Designing a minibinder against the endonuclease RusA

This site on RusA, a bacterial enzyme that cuts DNA junctions, poses a problem of mixed chemistry. Nonpolar side chains on its strands lie near a helix bearing acidic and polar groups, and a binder must cover the former while paying for any water it strips from the latter.

Target sequence: MNYEIFLPFPPTVNHYYVKSRRGIYISKKGRQFREKVADSINEQLPGVVIGDDDRLKVSVTLHPMDKRKRDVDNYNKALLDAITHAGLWGDDSQVDQLFNYRGEIVKGGMCVVKIEPAEEIKSKFG

Starting binder, 72 residues: NRRRLLFLRRLKRFLRAFGQPVDFVEENGDEEDMRRIEREMRRRFGPFGMRILRSLEAAAAVEEEAERRRRQ

Predicted starting complex, target first:
């Protein structure tokens, strides 16, 4: 199994979630991103569901819309949550290996997500 | 051409999810309209533009085949 999907540029985790006294909730911006991701996955991978037992290697390349300084790892929580919500995989705990890359600028921003079987690290000693 | 229509509709929905204008996508267009789509996708997404189009074409082919099987 090997998938490559083109998704809208994610919000930072701080813009995806809202903290309140009652807990942590998804923001309006976060709900909009979830919907865009679900739509994009449906258009690119209709009917694809990764099994709940699959261990995953996920590579995320961020293509920002401008040259503003960005921490490349600030977008993972929003992105992985939105992919989970779209139903492509069962739970983001299936991700054993997560790689982050900074890509070239793309008008309007984008991210490219590759999903592969997780690499075997090594067998137990023996 | 059913597959082409499905592809163009998927492309418009994809672009809307990206917050991009879709007015350059003519569903009943000719080969010049298809070339315009390729130029715009390359301009907007660089080298990824053609990869996106191929992904959506493959998805459209799957959709068309599913439709055909349902009619039988």
């Amino acid at each position: 199994m090997n998938y490559e999907i083109f998704l809208p540029f994610p919000p930072t985790v701080n813009h995806y979630y809202v903290k309140s006294r009652r807990g942590i909730y998804i923001s309006k911006k976060g709900r909009q991103f979830r919907e865009k991701v679900a739509d994009s996955i449906n258009e690119q991978l209709p009917g694809v569901v990764i099994g709940d037992d699959d261990r995953l290697k996920v590579s995320v390349t961020l293509h920002p819309m401008d040259k503003r300084k960005r921490d490349v790892d600030n977008y993972n929580k929003a992105l992985l949550d939105a992919i989970t919500h779209a139903g492509l995989w069962g739970d983001d705990s299936q991700v054993d290996q997560l790689f982050n890359y900074r890509g070239e600028i793309v008008k309007g921003g984008m991210c490219v997500v590759k999903i592969e079987p997780a690499e075997e690290i090594k067998s137990k000693f023996g | 051409n059913r597959r082409r229509l499905l592809f163009l509709r998927r492309l418009k929905r994809f672009l809307r999810a990206f917050g991009q204008p879709v007015d350059f996508v003519e569903e009943n267009g000719d080969e010049e309209d298809m070339r315009r789509i390729e130029r715009e996708m390359r301009r907007r997404f660089g080298p990824f533009g053609m990869r996106i189009l191929r992904s959506l074409e493959a998805a459209a082919a799957v959709e068309e085949e599913a439709e055909r099987r349902r009619r039988q």

All structures and binding outcomes here come from computation, and none has been measured. Each step makes swaps in the running best, initially the starting binder, and is compared with it.

1. What does F18R+F48A+L56I+A59D do? In the binder's first helix, F18 touches target F6, L7, P8 and M110. In its third, F48 covers target F6, H63, M110 and V112, L56 meets E43 and Q44, and A59 meets Q44 and P46. Result: the predicted effect is strongly negative, and no reliable pose emerges. Replacing nonpolar contacts with charges may be costly, but no single swap can be blamed.

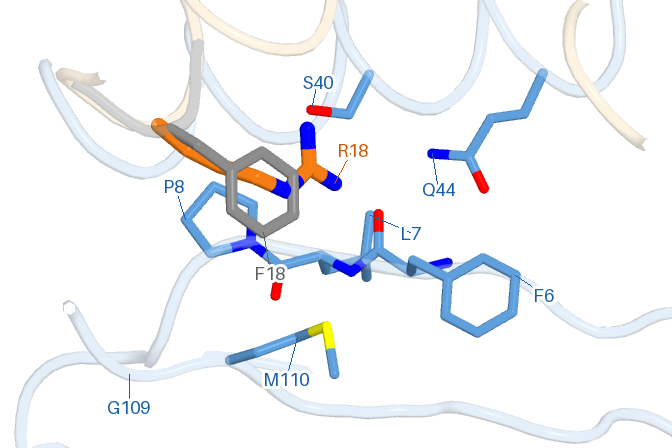
F18R laid onto the earlier pose near target F6, L7, P8 and M110, with the old side chain gray, the new one orange and target residues blue. These views use one predicted model apiece and draw its polar contacts as dashes; the description keeps to bonds found in a majority of the models.

2. How does F18Y fare, adding a hydroxyl to the ring that rests against target F6, L7, P8 and M110? Result: the variant is predicted to bind much more weakly. Y18 hydrogen-bonds to the backbone of target F6 and L7 but loses its nonpolar contact with F6, while binder I52 gains target M110. The new bonds may not repay the cost of fitting a longer, more polar side chain here.

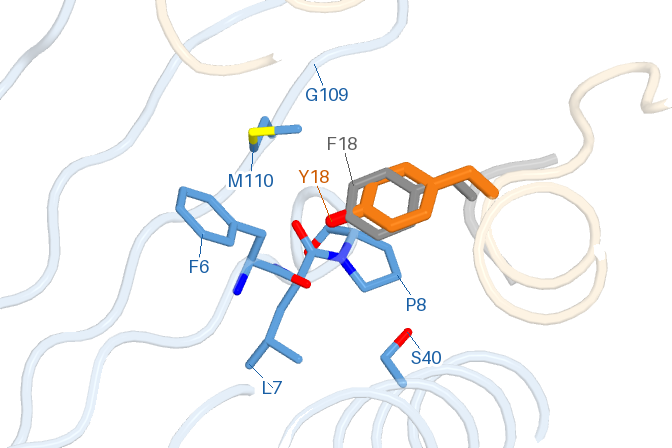
F18Y beside target F6, L7, P8 and M110.

3. What follows from F18L+F45Y+I52Y+L56F? Binder F18 sits at the same nonpolar patch, F45 in the second helix touches target M110, I52 touches target F6, and L56 lies against target E43 and Q44. Result: the predicted effect is large and negative, with the binder's placement uncertain. The added bulk could crowd the interface, though the swaps cannot be judged separately.

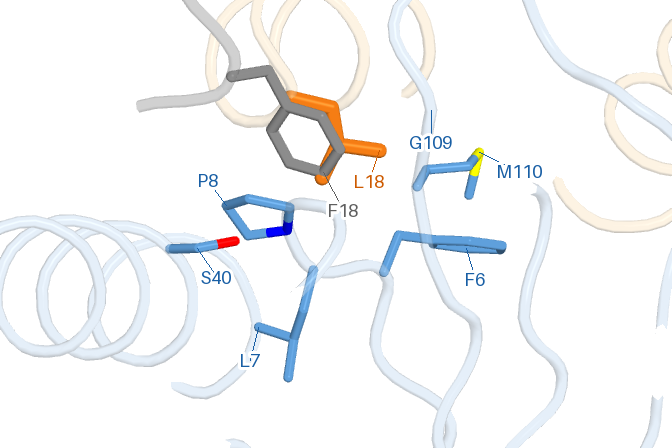
F18L near target F6, L7, P8 and M110.

4. What about R13Y+A17L+F18H+L56K? Binder R13 forms a salt bridge with target E43, and A17 only grazes target P8, K36, D39 and S40. Binder F18 and L56 have their starting contacts. Result: this design is predicted to bind far more weakly and has no dependable pose. Losing a charge pair while making nonpolar positions polar is one possible cause.

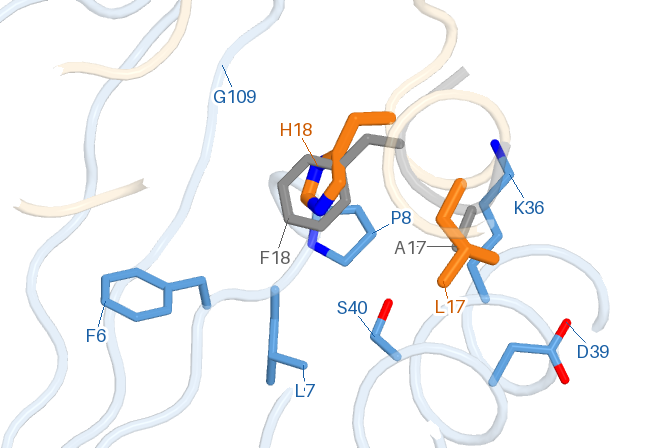
F18H+A17L overlaid on the earlier pose, near target F6, L7, P8, K36, D39 and S40.

5. How does R10Q+F14A+F18Y+A59Y compare? Binder R10 pairs with target E43, hydrogen-bonds to the backbone of N42 and E43, and touches P46. Binder F14 meets target F6 and Q44, F18 the nonpolar patch, and A59 target Q44 and P46. Result: the predicted effect is sharply negative, and the model cannot place the binder with confidence. F18Y is unfavorable alone, so the share of the other swaps is unclear.

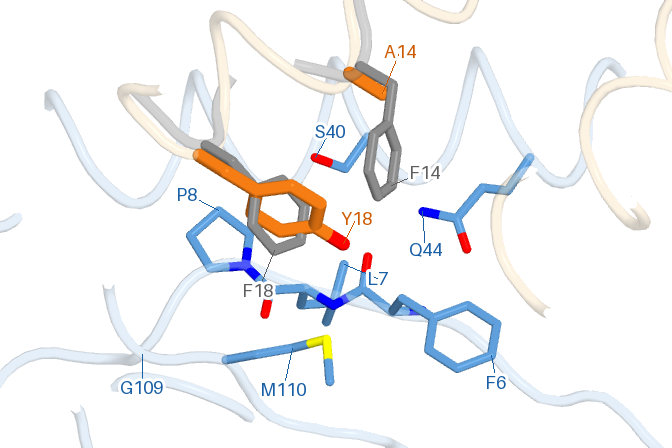
F18Y+F14A superimposed on the earlier pose, near target F6, L7, P8, Q44 and M110.

6. What happens with F18M, which puts a flexible thioether where the ring meets target F6, L7, P8 and M110? Result: the variant is predicted to bind more tightly and becomes the running best. M18 keeps the same partners, binder A17 settles against target S40, and binder Q20 hydrogen-bonds to the backbone of target K107. Methionine probably adapts to this patch better than a rigid ring while staying nonpolar.

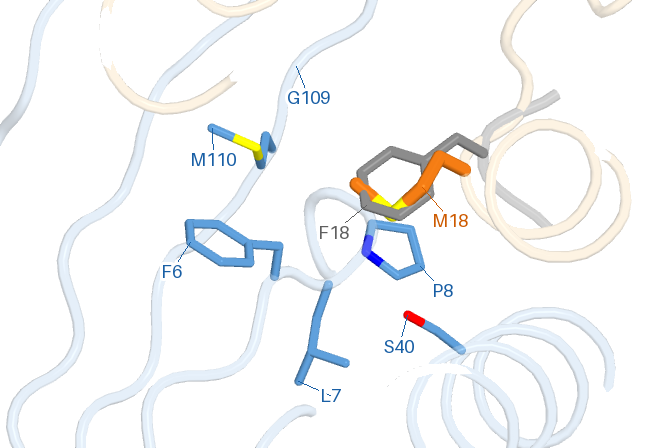
F18M among target F6, L7, P8, S40 and M110.

7. What is the effect of Q20A, in the binder loop where Q20 bonds to the backbone of target K107? Result: predicted binding is essentially unchanged, and the swap is not kept. A20 has no lasting contact and binder M18 loses target F6, but binder R44 now touches K107 and bonds to its backbone, which may compensate.

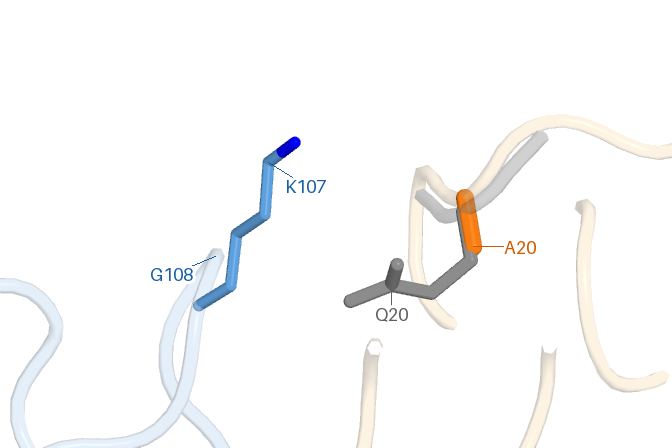
Q20A beside target K107 and G108.

8. What does I52L do, rearranging a third-helix side chain that leans on target F6? Result: the design is predicted to bind much more weakly. L52 still touches F6, so the contacts do not explain the drop. The position of the branch may matter for close fit.

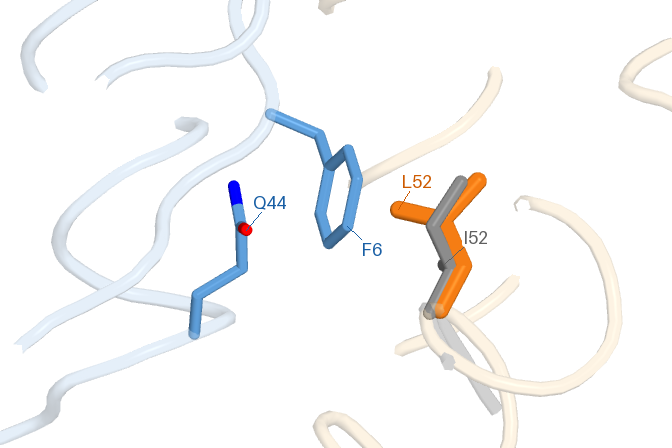
I52L near target F6 and Q44.

9. How does V22D fare, at a binder loop position with no persistent target contact? Result: the predicted effect is about neutral, and V22 stays. D22 also makes no lasting contact, so its charge presumably remains in water.

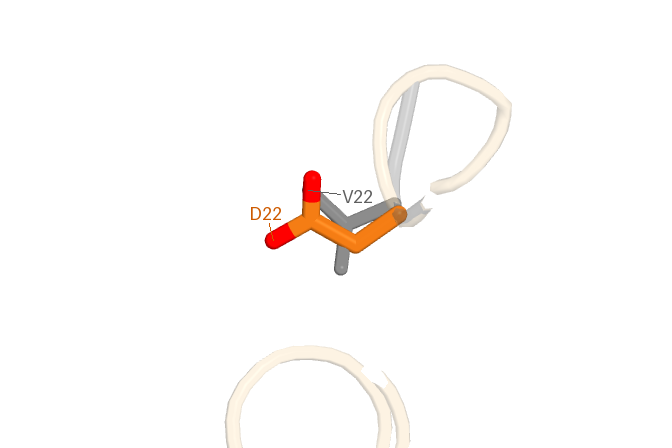
V22D, with no target residue close enough to be drawn.

10. What about R10Q alone, replacing the arginine that pairs with target E43, bonds to the N42 and E43 backbone and touches P46? Result: the predicted effect is strongly negative. Q10 merely brushes E43, and binder F14, A17 and M18 lose target Q44, S40 and F6 respectively. New contacts elsewhere, including binder F45 with target V106, fail to offset this. Arginine's reach and charge likely hold the first helix in place.

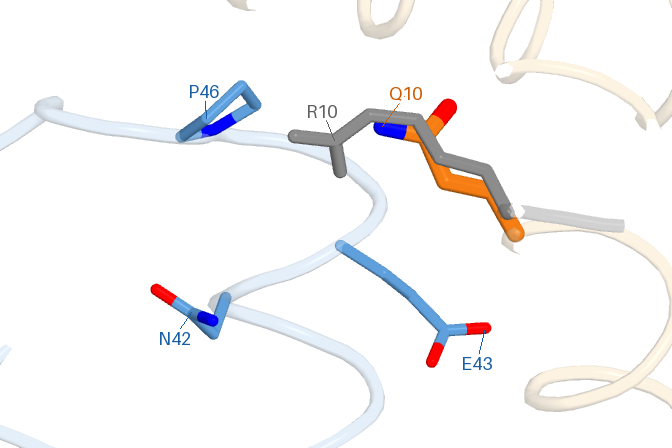
R10Q beside target N42, E43 and P46.

11. What follows from R10W+R13L+Q20K+A59G? Binder R10 and R13 both form salt bridges with target E43, Q20 bonds to the target K107 backbone, and A59 touches target P46. Result: the variant is predicted to bind far more weakly, without a trustworthy pose. Removing both partners of E43 is a plausible, though not isolated, cause.

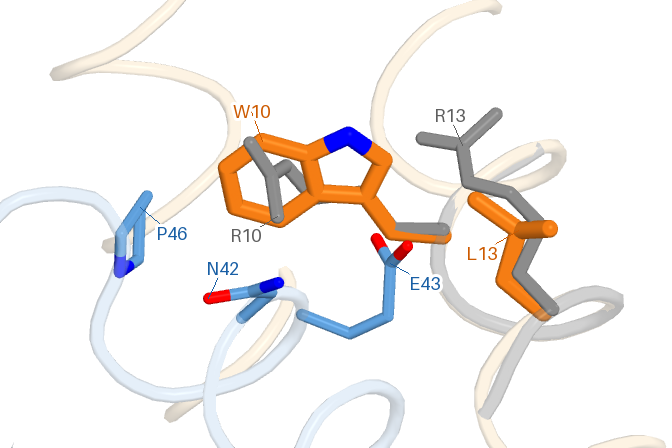
R10W+R13L laid onto the earlier pose, near target N42, E43 and P46.

12. How does R10H compare, putting an imidazole in place of the arginine that engages target N42, E43 and P46? Result: the predicted effect is large and negative. H10 touches E43 and hydrogen-bonds to its side chain and backbone, but the salt bridge and the links to N42 and P46 vanish, as does binder M18's contact with target F6. A shorter, mostly neutral hydrogen-bonding group apparently cannot replace arginine.

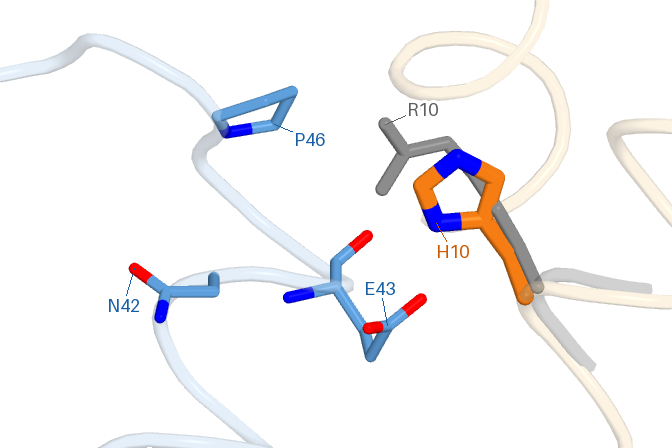
R10H beside target N42, E43 and P46.

13. What does F14L+D30G+F48N+S55G do? Binder F14 touches target F6 and Q44, and F48 covers target F6, H63, M110 and V112. Binder D30, in a loop, has no stable contact, and S55 just skims target Q44. Result: the design is predicted to bind more tightly, and all four swaps enter the running best. L14 lies against target S40 and Q44, while N48 touches target F6 and hydrogen-bonds to H63. The glycines add no contacts. Binder F45 gains target V106, whereas A17 loses target S40 and M18 loses P8. Smaller side chains may let the helices seat better, but the credit belongs to the set.

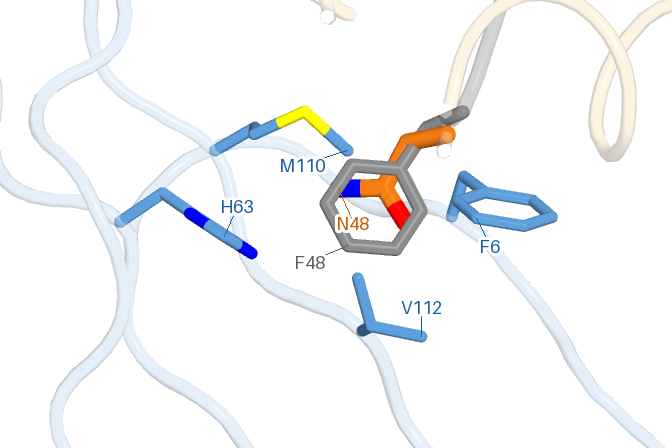
F48N among target F6, H63, M110 and V112.

14. What happens with L14I, where the binder's leucine rests on target S40 and Q44? Result: the predicted effect is heavily negative. I14 touches target E43 and Q44 instead. Binder R10 loses target P46 and its bond to the N42 backbone, and M18 trades target F6 for P8. Branching next to the backbone, which both leucine and phenylalanine lack, may nudge the first helix out of position.

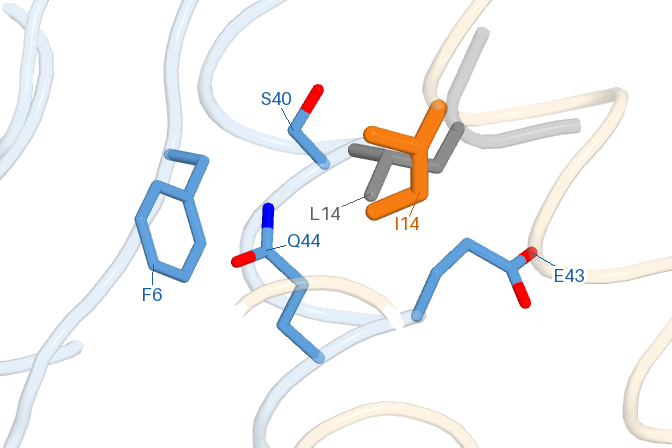
L14I near target F6, S40, E43 and Q44.

15. How does A17S fare, where the binder's alanine lightly brushes target P8, K36, D39 and S40? Result: predicted binding hardly moves, so A17 remains. S17 hydrogen-bonds to target S40, perhaps only replacing bonds both serines would make to water.

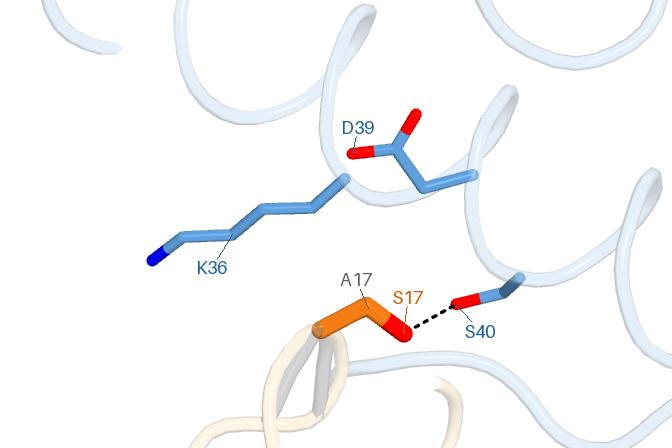
A17S near target K36, D39 and S40.

16. What about R10S+R13A+R44Q+N48L? Binder R10 and R13 pair with target E43, R44 grazes target V106 and K107, and N48 touches target F6 and bonds to H63. Result: the variant is predicted to bind much more weakly and is not kept. The pose shifts, with binder L14 moving from target S40 and Q44 to F6 and L7. S10 and A13 still touch target E43, but its salt bridge now comes from binder R9, and L48 meets target H63 and M110 without a hydrogen bond. Losing R10 probably contributes, given steps 10 and 12.

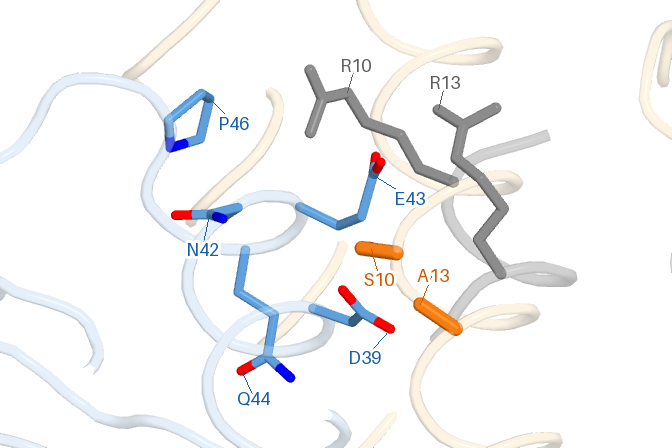
R10S+R13A near target D39, N42, E43, Q44 and P46.

The best design overall comes from step 13 and carries F14L+F18M+D30G+F48N+S55G. It is predicted to bind far more tightly than the start, through a confidently modelled interface.

Final binder: NRRRLLFLRRLKRLLRAMGQPVDFVEENGGEEDMRRIEREMRRRFGPNGMRILRGLEAAAAVEEEAERRRRQ

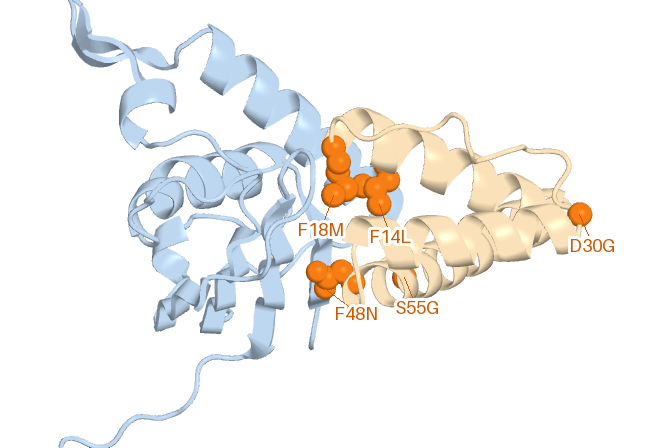
The final complex, with the target pale blue, the binder pale orange and side chains that differ from the start shown as orange spheres.

The predictions favor a binder that meets the target's helix with charge and its strand patch with well-fitted nonpolar groups. Binder position 10 needs arginine's long, charged reach to target E43 and the nearby backbone, with R13 alongside. Flexible methionine suits position 18 against target F6, L7 and M110, leucine suits 14 against S40 and Q44, and isoleucine suits 52 against F6. Binder F45 on target V106 and M110, N48 bonded to H63, R51 paired with E4, and L56 and A59 against Q44 and P46 complete the core, though none is tested alone. Binder positions 17, 20 and 22 tolerate the single swaps tried. The predictions argue against replacing R10, putting tyrosine at 18, or treating leucine and isoleucine as interchangeable at 14 or 52.